Shaping a minibinder for a surface of NAD synthetase

A protein surface made largely of loops and the end of a helix poses a mixed chemical problem. A partner has to cover exposed nonpolar side chains while compensating the neighboring polar groups for any water it displaces. Here a 63-residue minibinder faced such a site on NAD synthetase from Acetobacteraceae. Every verdict on binding came from a computed assessment of a modelled structure, and nothing was measured.

Target sequence: MDTWILPLGITEQDVLKYQGFTYLITNLITGKKYIGKKVTHFTRKKKVKGKVKRIKYESDWRTYTGSCAELNDDIQTFGASNFRKEILKLHTSKSAMNYHEIEIQIKNNVLRATDSAGNYEFYNRNILRRYFRNNIGK

Starting binder: SVAPVFKYPNYIIAIRRIGDEIIAFVLRKSTKEVIEELRIKEPLRSDSDYREAARRIVEELEQ

Structure prediction before any mutation:
Amino acid sequence: MDTWILPLGITEQDVLKYQGFTYLITNLITGKKYIGKKVTHFTRKKKVKGKVKRIKYESDWRTYTGSCAELNDDIQTFGASNFRKEILKLHTSKSAMNYHEIEIQIKNNVLRATDSAGNYEFYNRNILRRYFRNNIGK
Amino acid sequence: SVAPVFKYPNYIIAIRRIGDEIIAFVLRKSTKEVIEELRIKEPLRSDSDYREAARRIVEELEQ
């Protein structure tokens, strides 16, 4: 699915009122999942009359598929229509978004969760780009 | 659970445990469409059991 499933009563225009969101992407064929976050806007710097000015613009959130190489490889392999992209919660601050991502990543044990055959349940390979799957053990 | 995946020239086979059932999803590579959802009634215990089940599915599709 190319578009985000939005929370009940939320439109795409409503999403732009927030600073970012936490999300879940599910491979509907294999059941493998990814938990992440995405900002709704980017900022660039522009000089106006010798002064640096910050300009906000809409991010690529509408088409975003996460930063994980394995997930994006699988999207290519299985086709985007076989993935579900869900916004879990919209956040008015980046701190709230960052905290919620950590909370749901840990609650779901994304670095270690395995099925009965030992296959990882999540594409996530790190938390905070600090705690890496390969370094923390099973 | 997460399905092991077996890639063939024209098909991708994912064999997934859903509750107490084992379901093989057959994806046609050219269209990215699931063309079959097959219940596997025999027990699959090892990696080689899953691979053999996938092999038999593709063999039948290509007859």
């Amino acid at each position: 699915m190319d578009t985000w499933i939005l929370p009940l009563g939320i439109t795409e225009q409503d999403v732009l009122k927030y600073q970012g969101f936490t999300y879940l992407i599910t491979n509907l064929i294999t059941g493998k999942k990814y938990i992440g976050k995405k900002v709704t806007h980017f900022t660039r710097k522009k000089k106006v009359k010798g002064k640096v000015k910050r300009i906000k613009y809409e991010s690529d959130w509408r088409t975003y598929t996460g930063s994980c190489a394995e997930l994006n490889d699988d999207i290519q392999t299985f086709g985007a229509s076989n993935f579900r992209k869900e916004i879990l919660k919209l956040h008015t601050s980046k701190s709230a978004m960052n905290y919620h991502e950590i909370e749901i990543q840990i609650k779901n044990n994304v670095l270690r969760a395995t099925d009965s055959a030992g296959n990882y349940e999540f594409y996530n390979r790190n938390i905070l780009r600090r705690y890496f799957r390969n370094n923390i053990g099973k | 659970s997460v399905a092991p995946v077996f890639k063939y020239p024209n098909y991708i086979i994912a064999i997934r445990r859903i509750g107490d059932e084992i379901i093989a999803f057959v994806l046609r590579k050219s269209t990215k469409e699931v063309i079959e959802e097959l219940r596997i009634k025999e027990p699959l215990r090892s990696d080689s059991d899953y691979r053999e089940a996938a092999r038999r599915i593709v063999e039948e599709l290509e007859q």

In the starting model, the binder's N-terminal loop lay against target Thr30, Lys32, Asp115, Asn119 and Glu121, with a backbone hydrogen bond joining binder Ala3 to target Thr30. Side chains from the binder's four strands gathered around target Phe78. Each step mutated the working design, meaning the best binder so far.

Step 1 was p.Ala14Thr/p.Leu27Ile. Ala14, on binder strand 2, grazed target Ile29, and Leu27, on strand 3, rested against target Phe78. The variant was predicted to bind far more weakly and was dropped. No reliable complex emerged. Both new side chains branch at the beta carbon and may have fitted poorly, but their effects could not be separated.

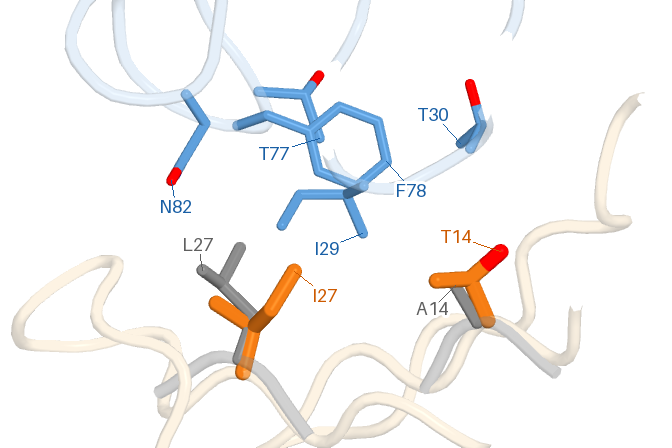
The p.Ala14Thr/p.Leu27Ile sites near target Ile29, Thr30, Thr77, Phe78 and Asn82, with old side chains gray, new ones orange and target residues blue. The close-ups each come from a single predicted structure, whose polar contacts are dashed; the text counts only contacts that most of the models share.

Step 2 introduced p.Arg16Tyr/p.Lys32Gln. Binder Arg16, on strand 2, hydrogen-bonded to the backbone of target Leu28 and leaned on Thr30. Binder Lys32, on strand 4, lay across target Phe78 and Gly79 and made hydrogen bonds to Gln76 and Asn82. The predicted effect was strongly negative, and the binder could not be placed with confidence. Replacing two long, cationic hydrogen-bond donors may have loosened either contact region, or both.

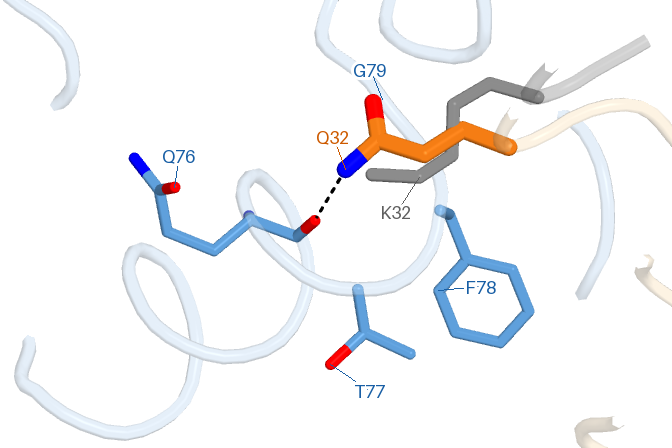
Binder p.Lys32Gln beside target Gln76, Thr77, Phe78 and Gly79.

Step 3 combined p.Val2Ile/p.Phe25Ile. In the binder's N-terminal loop, Val2 sat among target Lys32, Asn119 and Glu121, its backbone hydrogen-bonded to Asp115. Phe25, on binder strand 3, only brushed target Ile29. This variant was predicted to bind more tightly and became the working design. Ile2 kept the valine's contacts and also reached target Gly31, while Ile25 settled against Ile29. Better nonpolar packing was the likely reason, although this step alone could not divide the credit.

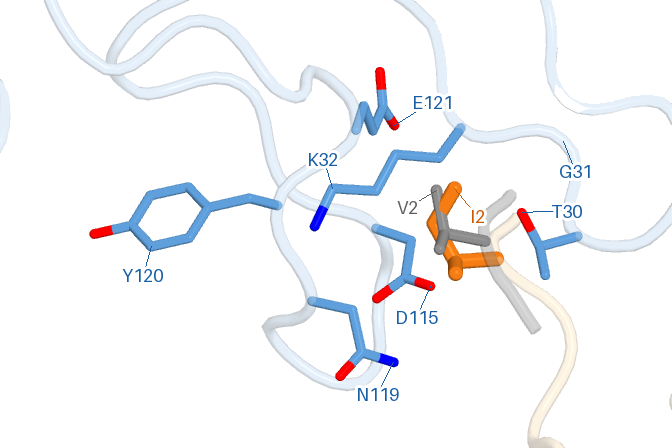
Binder p.Val2Ile among target Gly31, Lys32, Asp115, Asn119 and Glu121.

Step 4, p.Arg16Asn/p.Val34Thr, replaced the arginine that met target Leu28 and Thr30, along with a strand 4 valine in marginal contact with target Ile29 and Asn82. The pair was expected to hurt and was not kept. Asn16 merely skimmed Ile29 and Thr34 had no lasting contact, although binder Leu27 now met target Ile29 and binder Lys32 met target Thr77. Asparagine was probably too short to cover Thr30, but the threonine may also have contributed.

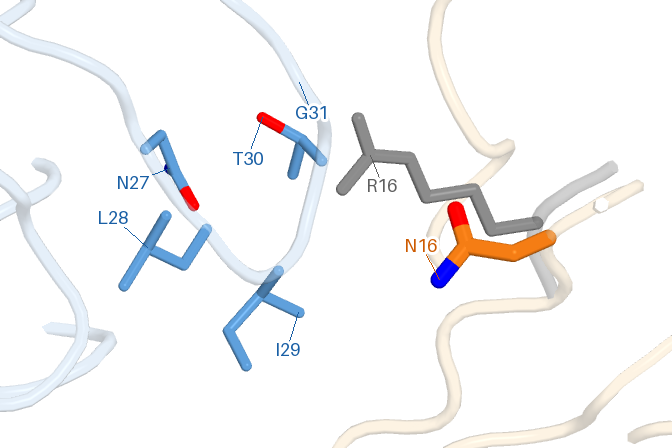
Binder p.Arg16Asn opposite target Leu28, Ile29 and Thr30.

In step 5, p.Arg17Glu/p.Glu60Lys reversed one charge on binder strand 2 and another on its helix. Neither original residue touched the target consistently. The predicted effect was positive, and both mutations were carried forward. The new residues made no steady contact either, so contacts did not explain the gain. Longer-range electrostatics or an effect on the binder's own fold remained possibilities.

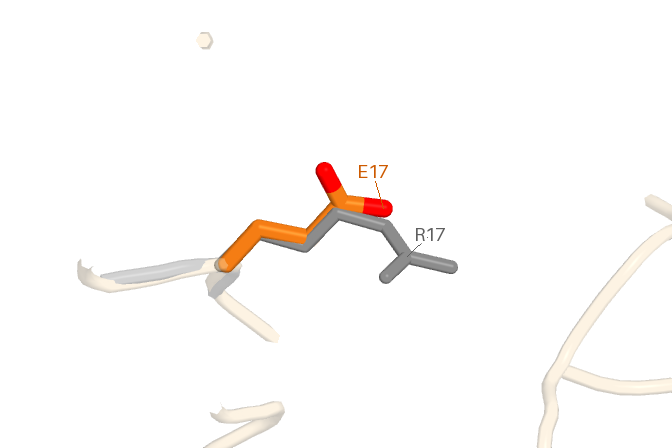
Binder p.Arg17Glu, with no target residue near enough to be drawn.

Step 6 made the single mutation p.Ile2Asp, where isoleucine lay against target Lys32, Asn119 and Glu121. The resulting binder was predicted to bind much more weakly. Asp2 formed a salt bridge with target Lys32 but also approached the like charge of Glu70. Binder Ser1 left target Asp115, and binder Ala3 lost both its hydrogen bond and its packing with Thr30. New contacts elsewhere, including one from binder Glu17 to target Ser116, did not compensate. Apparently an ion pair could not replace the nonpolar contact that held the loop in place.

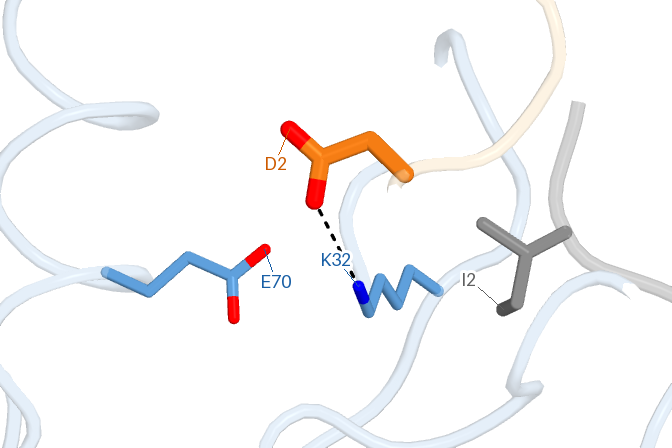
Binder p.Ile2Asp near target Lys32 and Glu70, with the old binder superimposed on the new pose.

Step 7 tried p.Arg16Tyr/p.Val34Leu, altering the binder's contact with target Leu28 and Thr30 and its faint one with Ile29 and Asn82. These mutations were expected to hurt badly, and the model gave no dependable binding geometry. Tyr16 was shared with step 2, which cast suspicion on the rigid ring without isolating it.

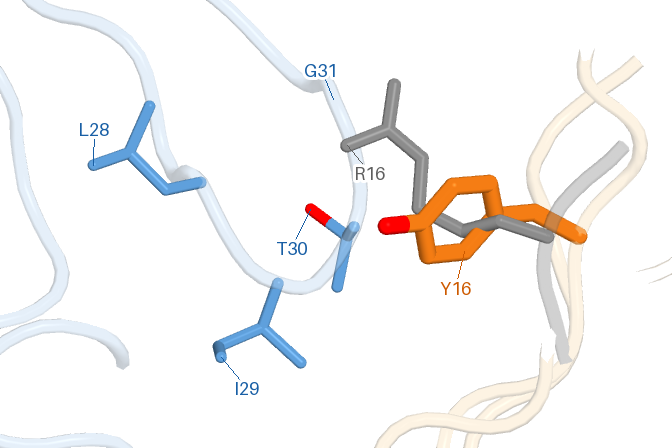
Binder p.Arg16Tyr near target Leu28 through Gly31, with the variant superimposed on the earlier design's pose.

Step 8 changed the binder's first two residues through p.Ser1Met/p.Ile2Val. Ser1 had rested on target Asp115, and Ile2 on target Lys32, Asn119 and Glu121. A large negative effect was predicted. Met1 still touched Asp115, while Val2 kept the isoleucine's contacts except Asn119. The smaller valine may have filled the space less well, but so modest a change hardly explained the size of the loss.

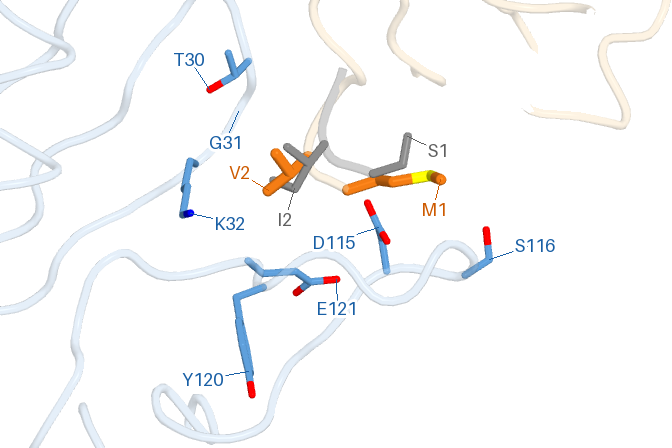
Binder p.Ser1Met/p.Ile2Val beside target Lys32, Asp115, Ser116 and Glu121.

Step 9, p.Ile25Glu, put a carboxylate where the binder had lain against target Ile29. The variant was predicted to bind far more weakly, with no convincing docked arrangement. Covering a nonpolar side chain with glutamate would strip water from a charge and offer little in return, which probably accounted for the result.

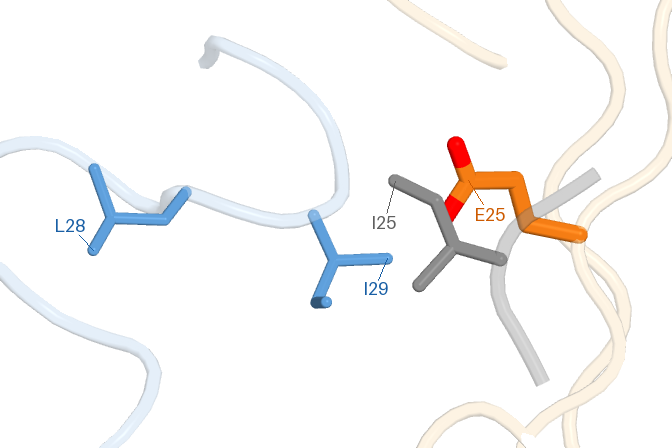
Binder p.Ile25Glu facing target Leu28 and Ile29.

Step 10 brought p.Ile2Val/p.Leu27Phe. Ile2 had touched target Lys32, Asn119 and Glu121, and Leu27 had touched target Phe78. The predicted effect was negative. Phe27 reached both Ile29 and Phe78, and binder Ile12 met Phe78, but binder Ile25 and Val5 lost their respective contacts with those two residues. Val2 lacked the Asn119 contact and the hydrogen bond to Asp115, which binder Ser1 also left. The ring may have displaced its neighbors, though the valine could have shared responsibility.

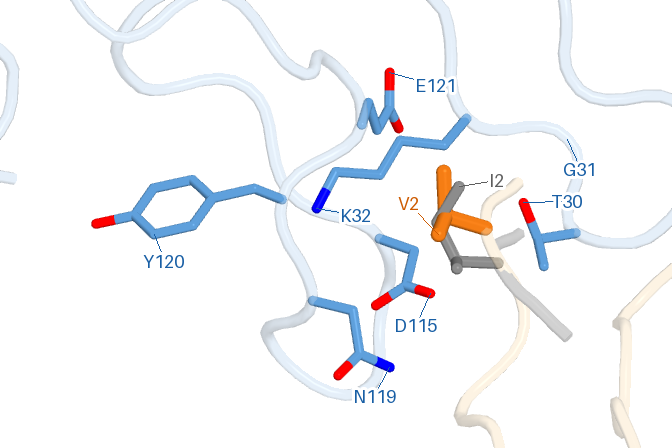
Binder p.Ile2Val with target Lys32, Asp115, Asn119 and Glu121.

Step 11 was p.Lys7Gln, on binder strand 1, where lysine only just reached target Thr77. This mutation was expected to hurt. Glutamine touched Thr77 just as lightly, so the contacts offered no explanation, although the lost positive charge might have mattered at a distance.

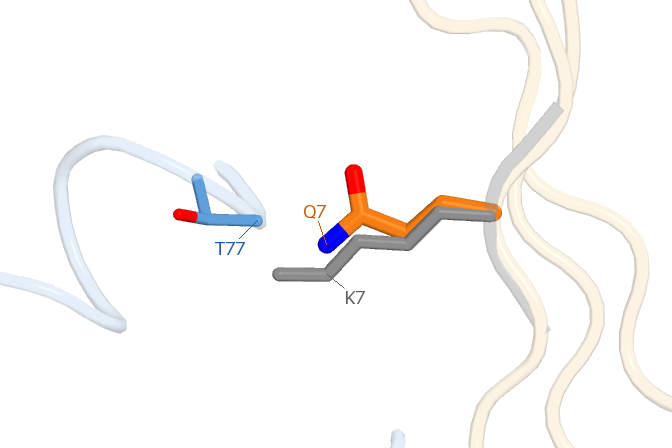
Binder p.Lys7Gln next to target Thr77.

In step 12, p.Ile25Tyr exchanged the aliphatic partner of target Ile29 for a phenol. The binder was then predicted to bind more weakly. Tyr25 made only glancing contact with Ile29, and binder Lys32 lost a hydrogen bond that the working design made to the backbone of target Thr77. A flat ring seemed to match this spot less well than a compact, branched chain.

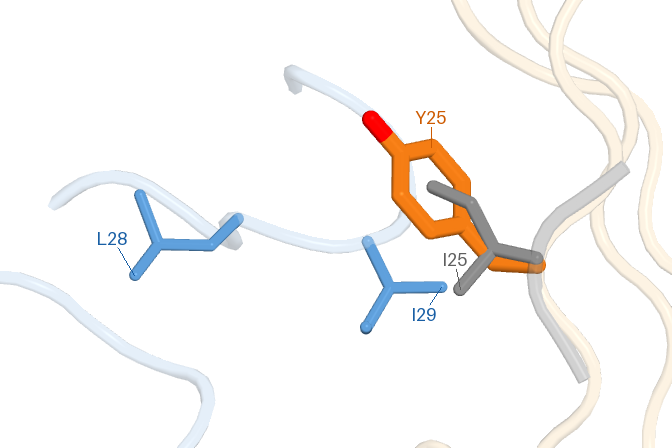
Binder p.Ile25Tyr alongside target Leu28 and Ile29.

Step 13, p.Ile25Phe, returned that same partner of target Ile29 to its starting identity. The predicted effect was strongly negative, and the ring again scarcely met Ile29. This reversal isolated one mutation from step 3 and showed that Ile25 mattered in its own right, probably through shape as well as hydrophobicity. The contacts did not reveal why phenylalanine fared worse than tyrosine.

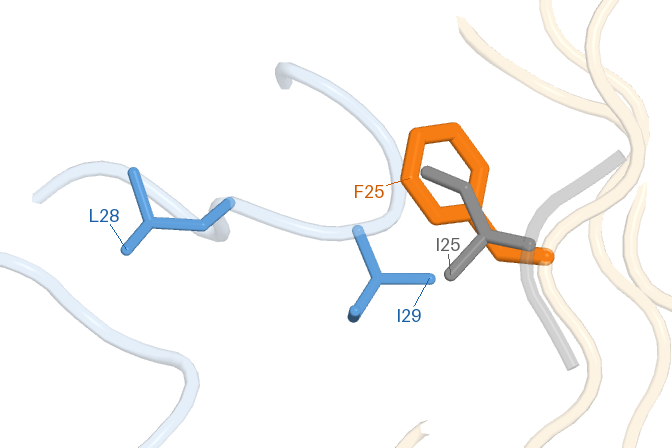
Binder p.Ile25Phe across from target Leu28 and Ile29.

Step 14 applied p.Ser1Asp/p.Arg16Tyr to the serine beside target Asp115 and the arginine beside target Leu28 and Thr30. This design was predicted to bind much more weakly and yielded no trustworthy complex. Asp1 might have repelled Asp115, while Tyr16 had now accompanied the same outcome with three different partner mutations.

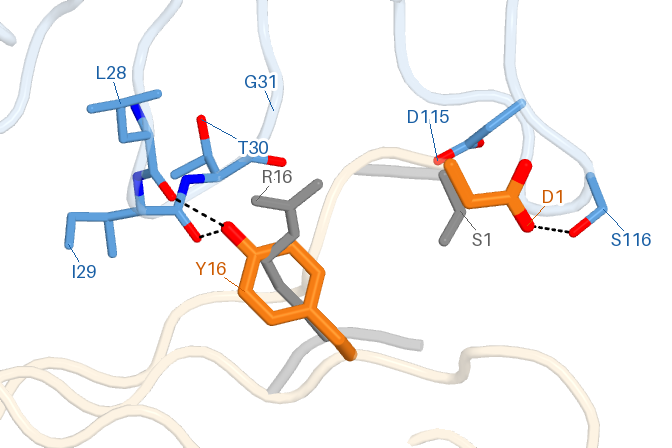
Binder p.Ser1Asp/p.Arg16Tyr near target Leu28, Thr30, Asp115 and Ser116.

Step 15, p.Lys7Gly/p.Leu27Ala, trimmed one binder residue that skimmed target Thr77 and another that pressed on target Phe78. Together they were expected to hurt greatly, and the binder's position became uncertain. Alanine could have left Phe78 poorly covered, and glycine both removed a charge and could have destabilized strand 1.

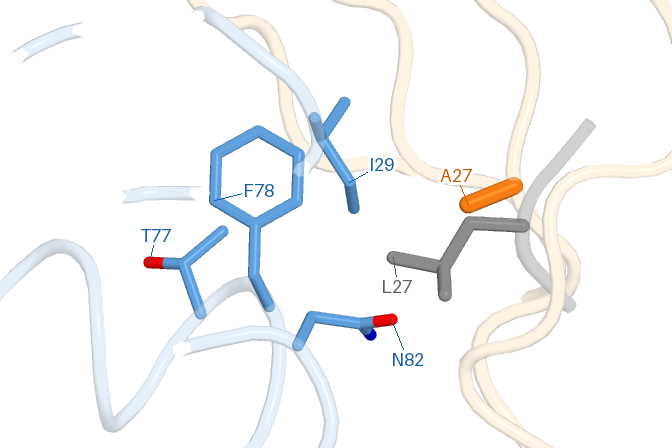
Binder p.Leu27Ala with target Ile29, Thr77, Phe78 and Asn82.

Step 16 introduced p.Ile2Leu/p.Val34Trp. Ile2 had nestled among target Lys32, Asn119 and Glu121, whereas Val34 had hardly reached target Ile29 and Asn82. The predicted effect was large and negative, with no reliable structure to inspect. Either the shifted branch of leucine or the bulk of tryptophan could have spoiled the fit.

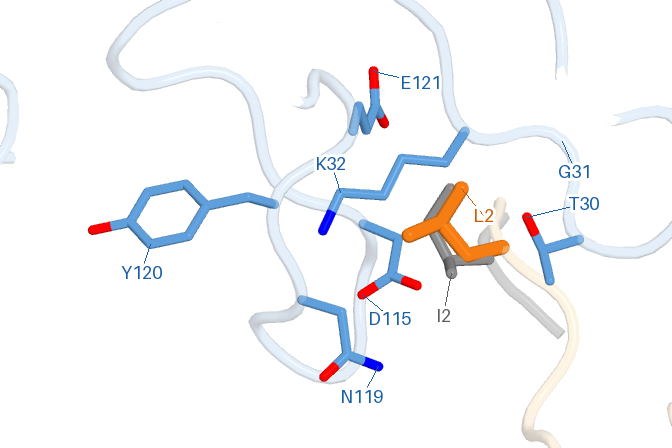
Binder p.Ile2Leu amid target Gly31, Lys32, Asp115, Asn119 and Glu121.

In step 17, p.Ile2Arg/p.Arg16Thr replaced that same isoleucine and the arginine that contacted target Leu28 and Thr30. The variant was predicted to bind far more weakly. The binder shifted, leaving Arg2 in slight contact with target Asn119 and Thr16 hydrogen-bonded to the Thr30 backbone. Binder Ser1 moved from target Asp115 to Tyr120 and binder Lys7 engaged target Thr77, but binder Ala3 lost its hold on Thr30. As in step 6, new polar contacts seemed a poor trade for the original seating of the loop.

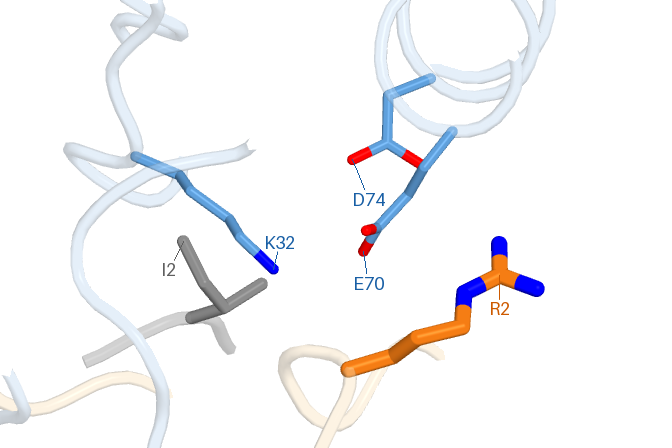
Binder p.Ile2Arg near target Lys32, Glu70 and Asp74, with the old binder overlaid on the new pose.

Step 18 made p.Pro4Lys on binder strand 1, where proline had no persistent target contact. The mutation was expected to help and joined the working design. Lys4 lightly touched target Ala117, and binder Arg16 lost its hydrogen bond to target Leu28, so contacts alone did not account for the gain. Removing proline may have relaxed the strand, or the added charge may have complemented target Asp115 and Glu121.

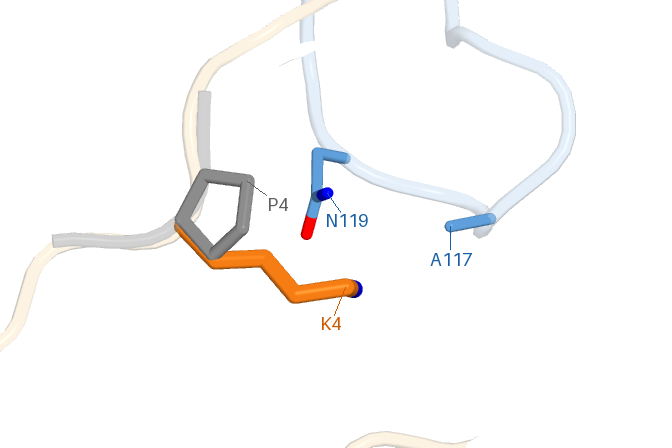
Binder p.Pro4Lys beside target Ala117 and Asn119.

Step 19 was p.Lys32Met. This binder lysine donated hydrogen bonds to the backbones of target Gln76 and Thr77 and lay over Phe78 and Gly79. With methionine, the binder was predicted to bind more weakly, so lysine stayed. Met32 touched Thr77 and Gly79 and kept the backbone hydrogen bond to target Asn82, but lost the Phe78 contact and both side-chain hydrogen bonds. The ammonium group probably mattered because it capped free carbonyls at the end of the target helix.

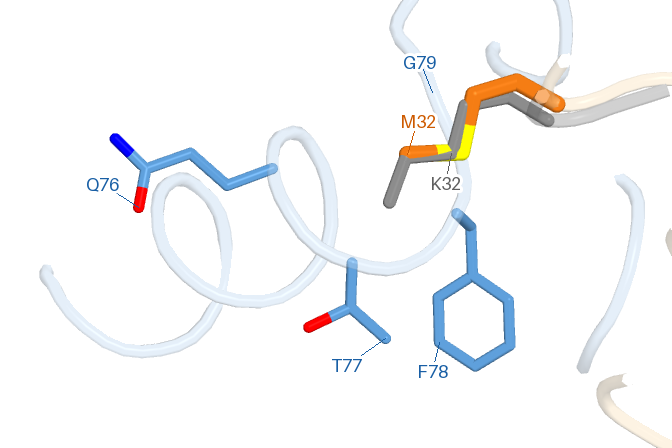
Binder p.Lys32Met against target Gln76, Thr77, Phe78 and Gly79.

The best design overall came from step 18. It carried p.Val2Ile/p.Pro4Lys/p.Arg17Glu/p.Phe25Ile/p.Glu60Lys, had a confidently modelled interface, and was predicted to bind far more tightly than the starting binder.

Final binder: SIAKVFKYPNYIIAIREIGDEIIAIVLRKSTKEVIEELRIKEPLRSDSDYREAARRIVEKLEQ

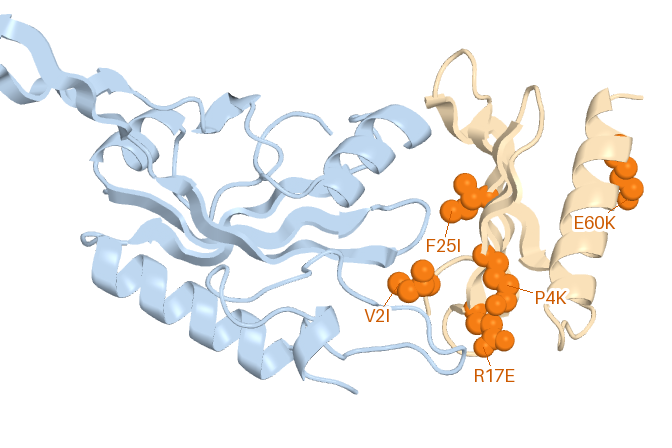
The whole final complex, with the target pale blue, the binder pale orange and side chains that differ from the start as orange spheres.

For this target, the predictions favored aliphatic side chains on the exposed nonpolar residues: binder Ile25 against target Ile29, and binder Val5 and Leu27 against target Phe78. The evidence was clearest at position 25, since Leu27 was changed only in pairs and Val5 never. They also favored a closely seated N-terminal loop, with binder Ser1 on target Asp115, binder Ile2 among target Gly31, Lys32, Asn119 and Glu121, and the binder's Ala3 backbone paired with target Thr30. Lysine at binder position 32 suited the carbonyls of target Gln76 and Thr77. Every variant lacking binder Arg16 fared worse, though it was never changed alone, and its contact with target Thr30 outlasted its hydrogen bond.

Outside this core, the predictions preferred binder Lys4, Lys7 and the Glu17 and Lys60 pair, for reasons the contacts left open. They disfavored an acid at binder position 2 or 25, an aromatic ring at 25 and probably at 16, loss of the hydrogen-bond donor at 32, and changes that pulled the N-terminal loop away from target Thr30.